# Tuning a minibinder against GldC

The target is the gliding motility protein GldC from Chitinophagaceae.

Target sequence: MHKSTISIDVVLDDNKVPDHISWKASDSSADDAQAAKAMMVAFWDSADKSALRMDLWTKDMMVDEMGDFFYQTLSSMSDTLKRATNYGDLAEDLKAFSKTFNEKFRAKQIAENKAD

Starting binder: GRYPPQGEGNRLYLTMVVYVKGYAKKIADKLKERFSNIRFFDNYKIDPNYLALQFPIEDYEEIRKAVREILKELKK

In silico complex, binder last:
Amino acid sequence: MHKSTISIDVVLDDNKVPDHISWKASDSSADDAQAAKAMMVAFWDSADKSALRMDLWTKDMMVDEMGDFFYQTLSSMSDTLKRATNYGDLAEDLKAFSKTFNEKFRAKQIAENKAD
Amino acid sequence: GRYPPQGEGNRLYLTMVVYVKGYAKKIADKLKERFSNIRFFDNYKIDPNYLALQFPIEDYEEIRKAVREILKELKK
Repeated sequence: MHKSTISIDVVLDDNKVPDHISWKASDSSADDAQAAKAMMVAFWDSADKSALRMDLWTKDMMVDEMGDFFYQTLSSMSDTLKRATNYGDLAEDLKAFSKTFNEKFRAKQIAENKAD
Repeated sequence: GRYPPQGEGNRLYLTMVVYVKGYAKKIADKLKERFSNIRFFDNYKIDPNYLALQFPIEDYEEIRKAVREILKELKK
């Protein structure tokens, strides 16, 4: 039996808004904590049948970065679903939506640039 | 590059989605009477079985207990 620790540090400004996010895993070969502009953490509480989430981002996170982050997260969740269940068809549907999401997000970004 | 808006959700808040057996709107209405620090999501307009809310992380146990209490009362 082996304990592995994942640590997340969030530095907050005077308005309790994240200014800096870093993380470190005790089993990682990295010497120092790693910086992140955004994080998405989810826990399943089976006693309450409840998903508990913390979704944070620093002040310098950009809208295009946020779109890419969501796209990559959705795509990765489809892979996790395929590995965790026998429902490959649902995993394929989620993957397909992730691609549609990315296309629509990029289209919104293009439209905003032209309106400016 | 544009910033995401520095919105109500970009603090140490906990987002909680919980199964409530069709009572999501009723529970949300009762929570609004007791708490001023909860953001409610419109999920119950699509699926009344799930209540979705966001609140400061330090309030988790109080709000969790309130949801359980209200749901128990509604199921009588």

All structures and binding effects described here are computed, not measured.

## Around target Met62 and Asp48

The first variant is Arg2Asn/Val18His. Binder Arg2 grazes target Met62, and Val18, in strand 1, rests on target Ser50. Predicted binding is preserved, so the starting design remains the incumbent. Asn2 pairs backbones with target Val63, and His18 hydrogen-bonds to the target's Asp48 backbone, without evident net benefit.

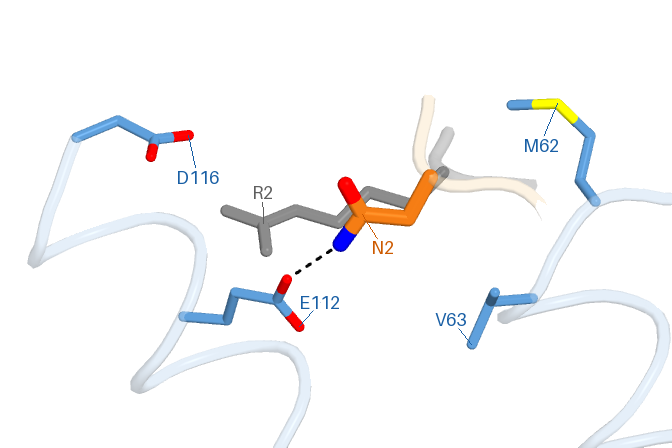
Arg2Asn near target Met62 and Val63, with the old side chain gray, the new one orange and target residues blue. The close-ups each come from a single predicted structure, whose polar contacts are dashed; the discussion ignores those that don't recur across predictions.

Tyr60Phe/Arg64Gln alters binder helix 2, where Tyr60 lies against target Leu52 and Arg64 forms a salt bridge with target Asp48. The variant is predicted to be far looser than the incumbent. No reliable pose emerges. Losing the charge pair is a plausible cause, though the missing tyrosine hydroxyl may matter too.

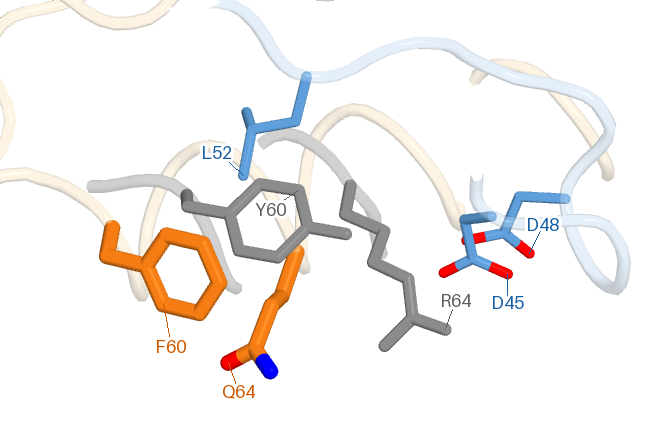
Tyr60Phe/Arg64Gln with target Asp45, Asp48 and Leu52.

## The binder's opening loop

In Asn10Tyr/Arg68His, the original Asn10 contacts target Pro18 and Trp57 and hydrogen-bonds to the latter's backbone, while Arg68 also bridges to target Asp48. Predicted binding decreases. Tyr10 only brushes target Lys16, and binder Arg11 loses its bond to the target's Asn15 backbone. His68 hydrogen-bonds to Asp48, probably a poor substitute for a full positive charge.

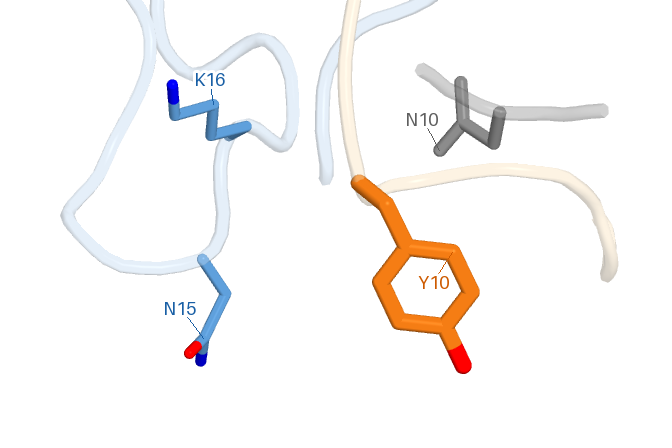
Asn10Tyr near target Asn15 and Lys16, with the old binder overlaid on the new pose.

Arg2Glu/Asn10Met changes the light contact with target Met62 and the hydrogen bond to target Trp57. The computed effect is a large reduction in binding. The binder cannot be placed convincingly. Methionine lacks asparagine's hydrogen-bonding amide, and glutamate may be repelled by nearby target acids.

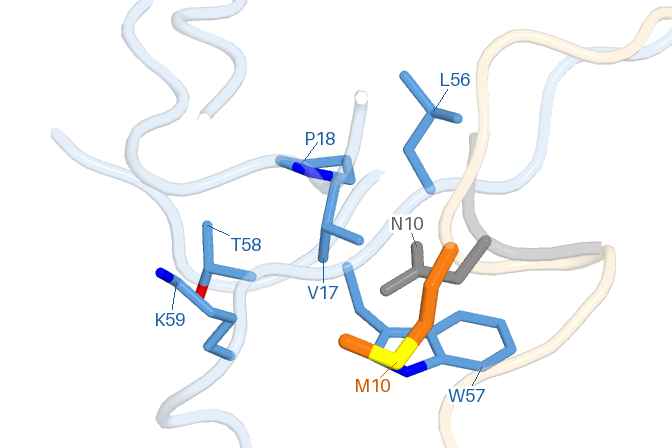
Asn10Met with target Val17, Pro18, Leu56 and Trp57.

Asn10Asp/Met16Pro again replaces the partner of target Trp57, along with a strand residue lying on target Leu52. With these swaps, binding is expected to fall sharply. The pose is unresolved. Proline lacks a backbone NH and may distort the strand, while aspartate cannot donate a side-chain hydrogen bond as asparagine does.

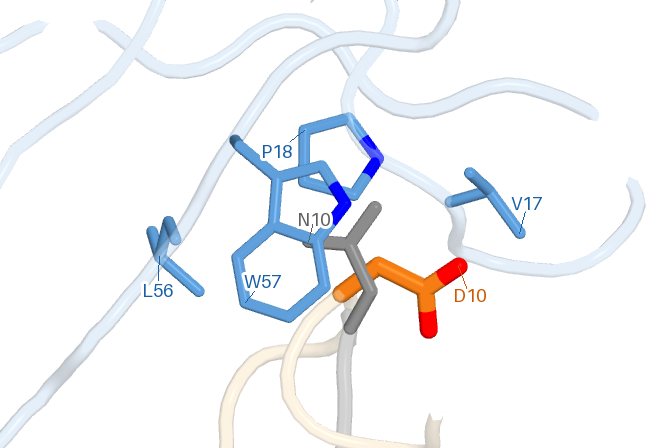
Asn10Asp with target Val17, Pro18, Leu56 and Trp57.

Arg2Phe/Met16Ile changes the residues beside target Met62 and Leu52, respectively. Of the two designs, the incumbent is by far the better predicted binder. The variant has no trustworthy pose, so contacts cannot explain the loss or assign it to either swap.

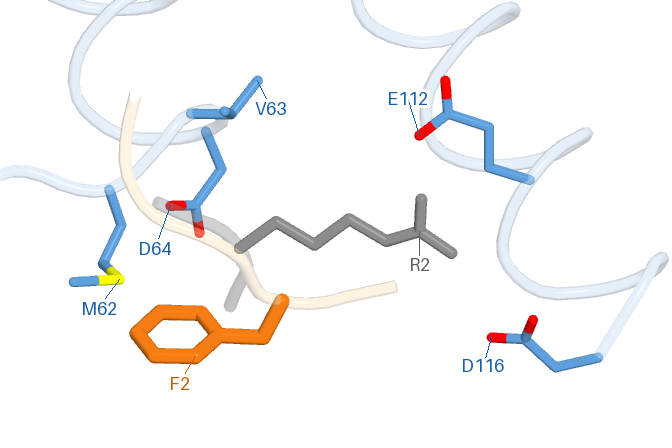
Arg2Phe near target Met62, Val63 and Asp64.

Gly1Asp/Gln6Met replaces two loop residues with no steady target contact. Predicted binding is enhanced, and this variant becomes the incumbent. Met6 skims target Trp57, perhaps adding nonpolar contact. However, Asp1 approaches the like-charged target Asp116 and binder Pro4 leaves target Met62, so the contacts explain the gain poorly.

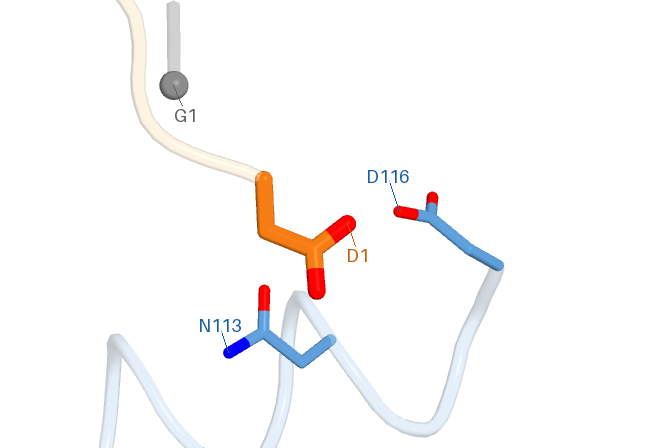
Gly1Asp near target Asn113 and Asp116, with the old binder overlaid on the new pose.

Arg11Ala/Val18Ala trims two side chains. Arg11 bonds to the target's Asn15 backbone and lies along its Lys16 and Val17; Val18 touches target Ser50. The variant is predicted to be indistinguishable from the incumbent, which stays. Ala18 still reaches Ser50, but Ala11 makes only glancing contacts, and binder Asn10 loses its bond to target Trp57. These loop hydrogen bonds seem dispensable here.

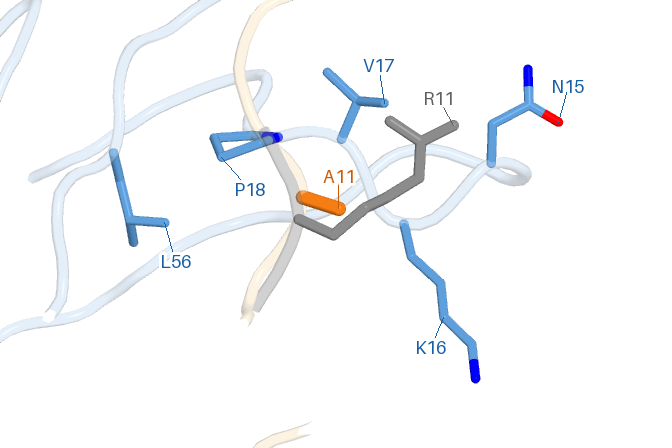
Arg11Ala with target Asn15, Lys16, Val17 and Pro18.

## The paired strands and adjoining loop

Met16Gly/Arg68Tyr changes a side chain covering target Leu52 and one bridging to target Asp48. The prediction is a large decrease in binding. Gly16 hardly reaches Leu52, binder Leu14 moves from it to target Met54, and binder Tyr19 loses its backbone pairing with target Lys49. Glycine probably loosens the strand, and Tyr68 offers Asp48 hydrogen bonds but no charge.

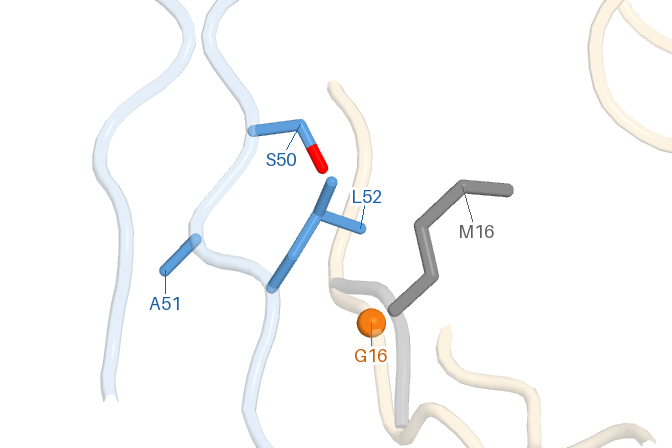
Met16Gly with target Ser50, Ala51 and Leu52.

Next comes Asp1Leu/Leu14Ile. Asp1 sits near target Asp116, and Leu14 against target Leu52. The modelled effect is neutral, and the incumbent stays. Leu1 contacts target Asn113, while Ile14 keeps the Leu52 contact, suggesting that either branched hydrophobic side chain serves there.

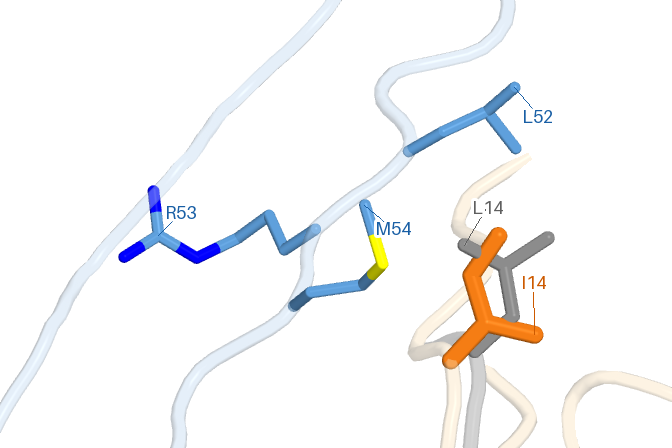
Leu14Ile with target Leu52, Arg53 and Met54.

In Tyr3Val/Leu12Ile, the original Tyr3 pairs backbones with target Val63 and hydrogen-bonds to target Gln109 and Glu112. Binder Leu12 lightly touches several target residues, including Leu12 and Leu56. Binding is expected to drop steeply. The pose shifts: Val3 pairs with target Met61, Ile12 settles against those target leucines, and binder Asn10 leaves target Pro18 and Trp57. The new contacts apparently fail to repay the loop's displacement.

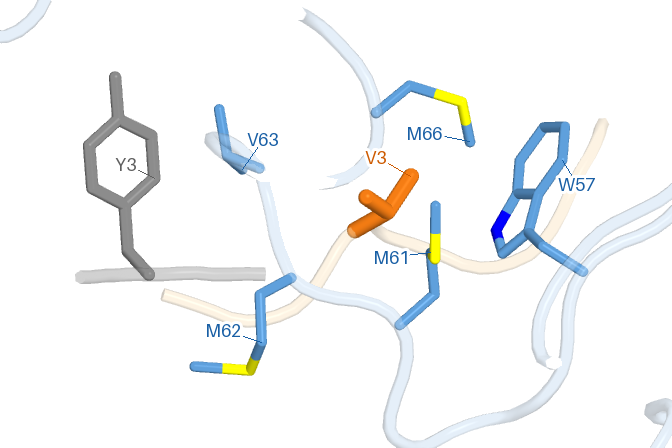
Tyr3Val near target Trp57, Met61, Val63 and Met66, with the old binder overlaid on the new pose.

Met16Ile/Val18Arg changes the strand residues resting on target Leu52 and Ser50. The better predicted binder is the variant, which becomes the incumbent. Ile16 touches Leu52 lightly, while Arg18 keeps the Ser50 contact and adds a salt bridge and a hydrogen bond to the backbone at target Asp48. Histidine and alanine at 18 appeared in neutral variants, so charge is the likely advantage, though it is not isolated. Ile16 is evidently acceptable here, casting suspicion on Phe2 in the earlier pairing.

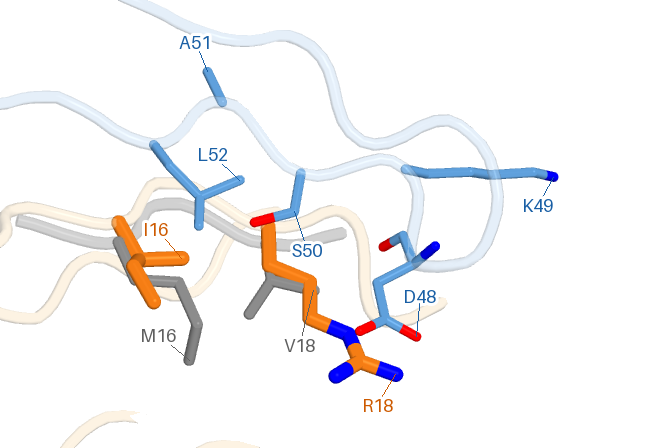
Met16Ile/Val18Arg with target Asp48, Ser50, Ala51 and Leu52.

Asn10Leu/Tyr19Glu replaces the residue hydrogen-bonded to target Trp57 and one that both pairs backbones with and leans on target Lys49. Predicted binding is greatly diminished. Leu10 turns to target Lys16, and binder Arg11 loses its bond to target Asn15. Glu19 retains the pairing but loses the packing and forms no salt bridge. Opposite charges alone apparently guarantee little.

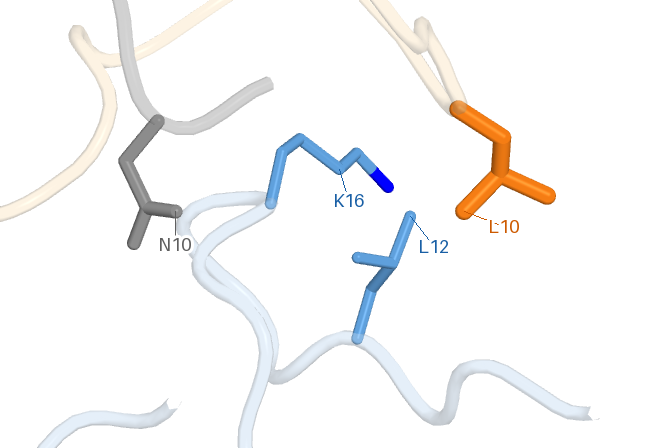
Asn10Leu near target Leu12 and Lys16, with the old binder overlaid on the new pose.

In Val17Tyr/Arg18Ile, the original Val17 pairs backbones with target Ala51, and Arg18 bridges to target Asp48. The variant is predicted to be much looser than the incumbent. Tyr17 keeps the pairing, and Ile18 still touches Asp48 but without polar bonds. That loss probably contributes, although the tyrosine's bulk may also carry a cost.

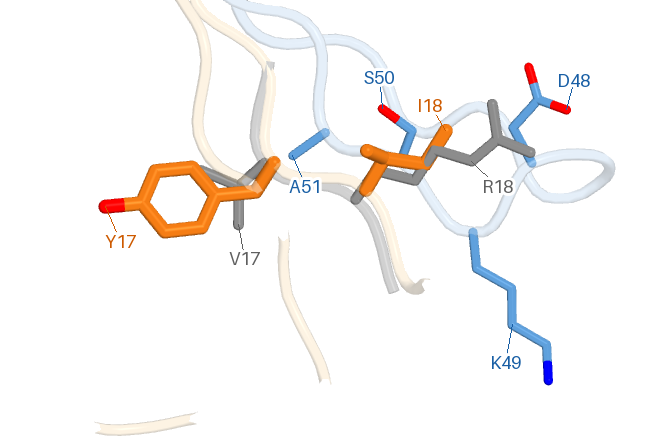
Val17Tyr/Arg18Ile with target Asp48, Lys49, Ser50 and Ala51.

## The binder's N-terminus and hydrophobic face

Asp1Gly/Tyr3Arg edits the tip of the loop. In the incumbent, Asp1 has no steady contact and Tyr3 only skims target Lys59, Met61 and Val63. Predicted binding increases, making this the new incumbent. Gly1 brushes target Gln109 and Asn113. Arg3 pairs backbones with Val63 and forms a salt bridge with target Glu112, while binder Arg2 gains one with target Asp64. A more positive tip probably suits this acidic patch.

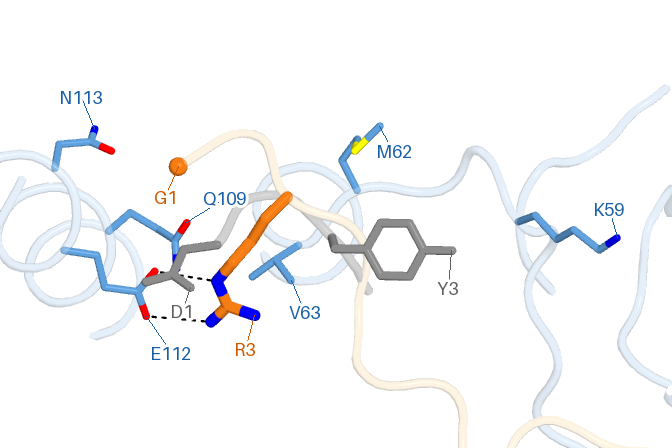
Asp1Gly/Tyr3Arg near target Val63, Gln109, Glu112 and Asn113.

Leu14Met/Arg64Gln changes a contact with target Leu52 and a salt bridge to target Asp48. The computed effect is a reduction in binding, so the incumbent stays. Met14 lies on target Met54 instead, and Gln64 only grazes Asp48. Both variants containing Gln64 fare worse, which suggests that the charge matters.

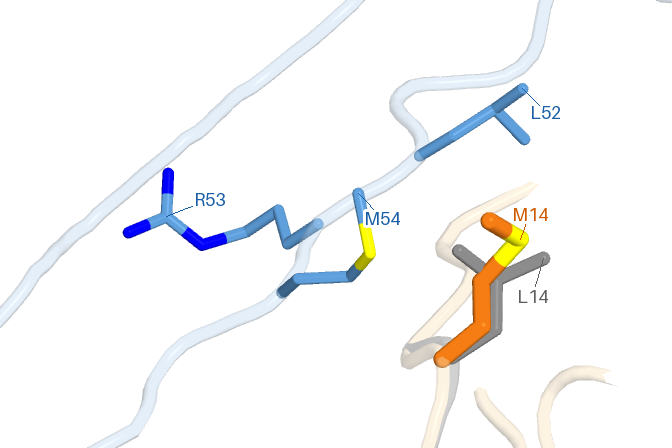
Leu14Met with target Leu52, Arg53 and Met54.

## What GldC wants from a binder

The best design carries Tyr3Arg/Gln6Met/Met16Ile/Val18Arg, with position 1 back to glycine. It is predicted to bind far better than the start, with a confidently modelled interface.

Final binder: GRRPPMGEGNRLYLTIVRYVKGYAKKIADKLKERFSNIRFFDNYKIDPNYLALQFPIEDYEEIRKAVREILKELKK

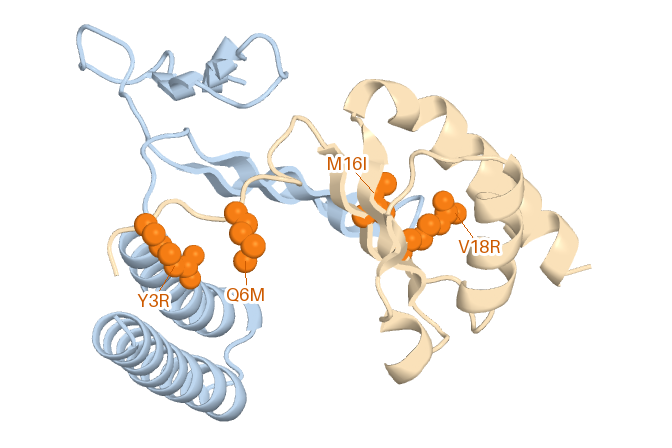
The final complex, with the target pale blue, the binder pale orange and side chains that differ from the start as orange spheres.

The predictions favor an intact binder strand whose Thr15, Val17 and Tyr19 pair backbones with target Arg53, Ala51 and Lys49. Target Leu52 suits hydrophobic cover from leucine or isoleucine at binder position 14, isoleucine or methionine at 16, and Tyr60.

They also favor positive charge facing the target's acids: arginines at binder positions 18, 64 and 68 around Asp48, and at 2 and 3 for Asp64 and Glu112. Beside target Trp57, binder Pro5 supplies nonpolar contact and Asn10 is best retained, since every variant replacing it fares worse. Binder positions 1 and 11 appear more forgiving.

Because the swaps come in pairs, individual effects remain inferences. With that caution, the predictions argue against proline or glycine at binder position 16, removing the arginines around target Asp48, and swaps that displace the opening loop.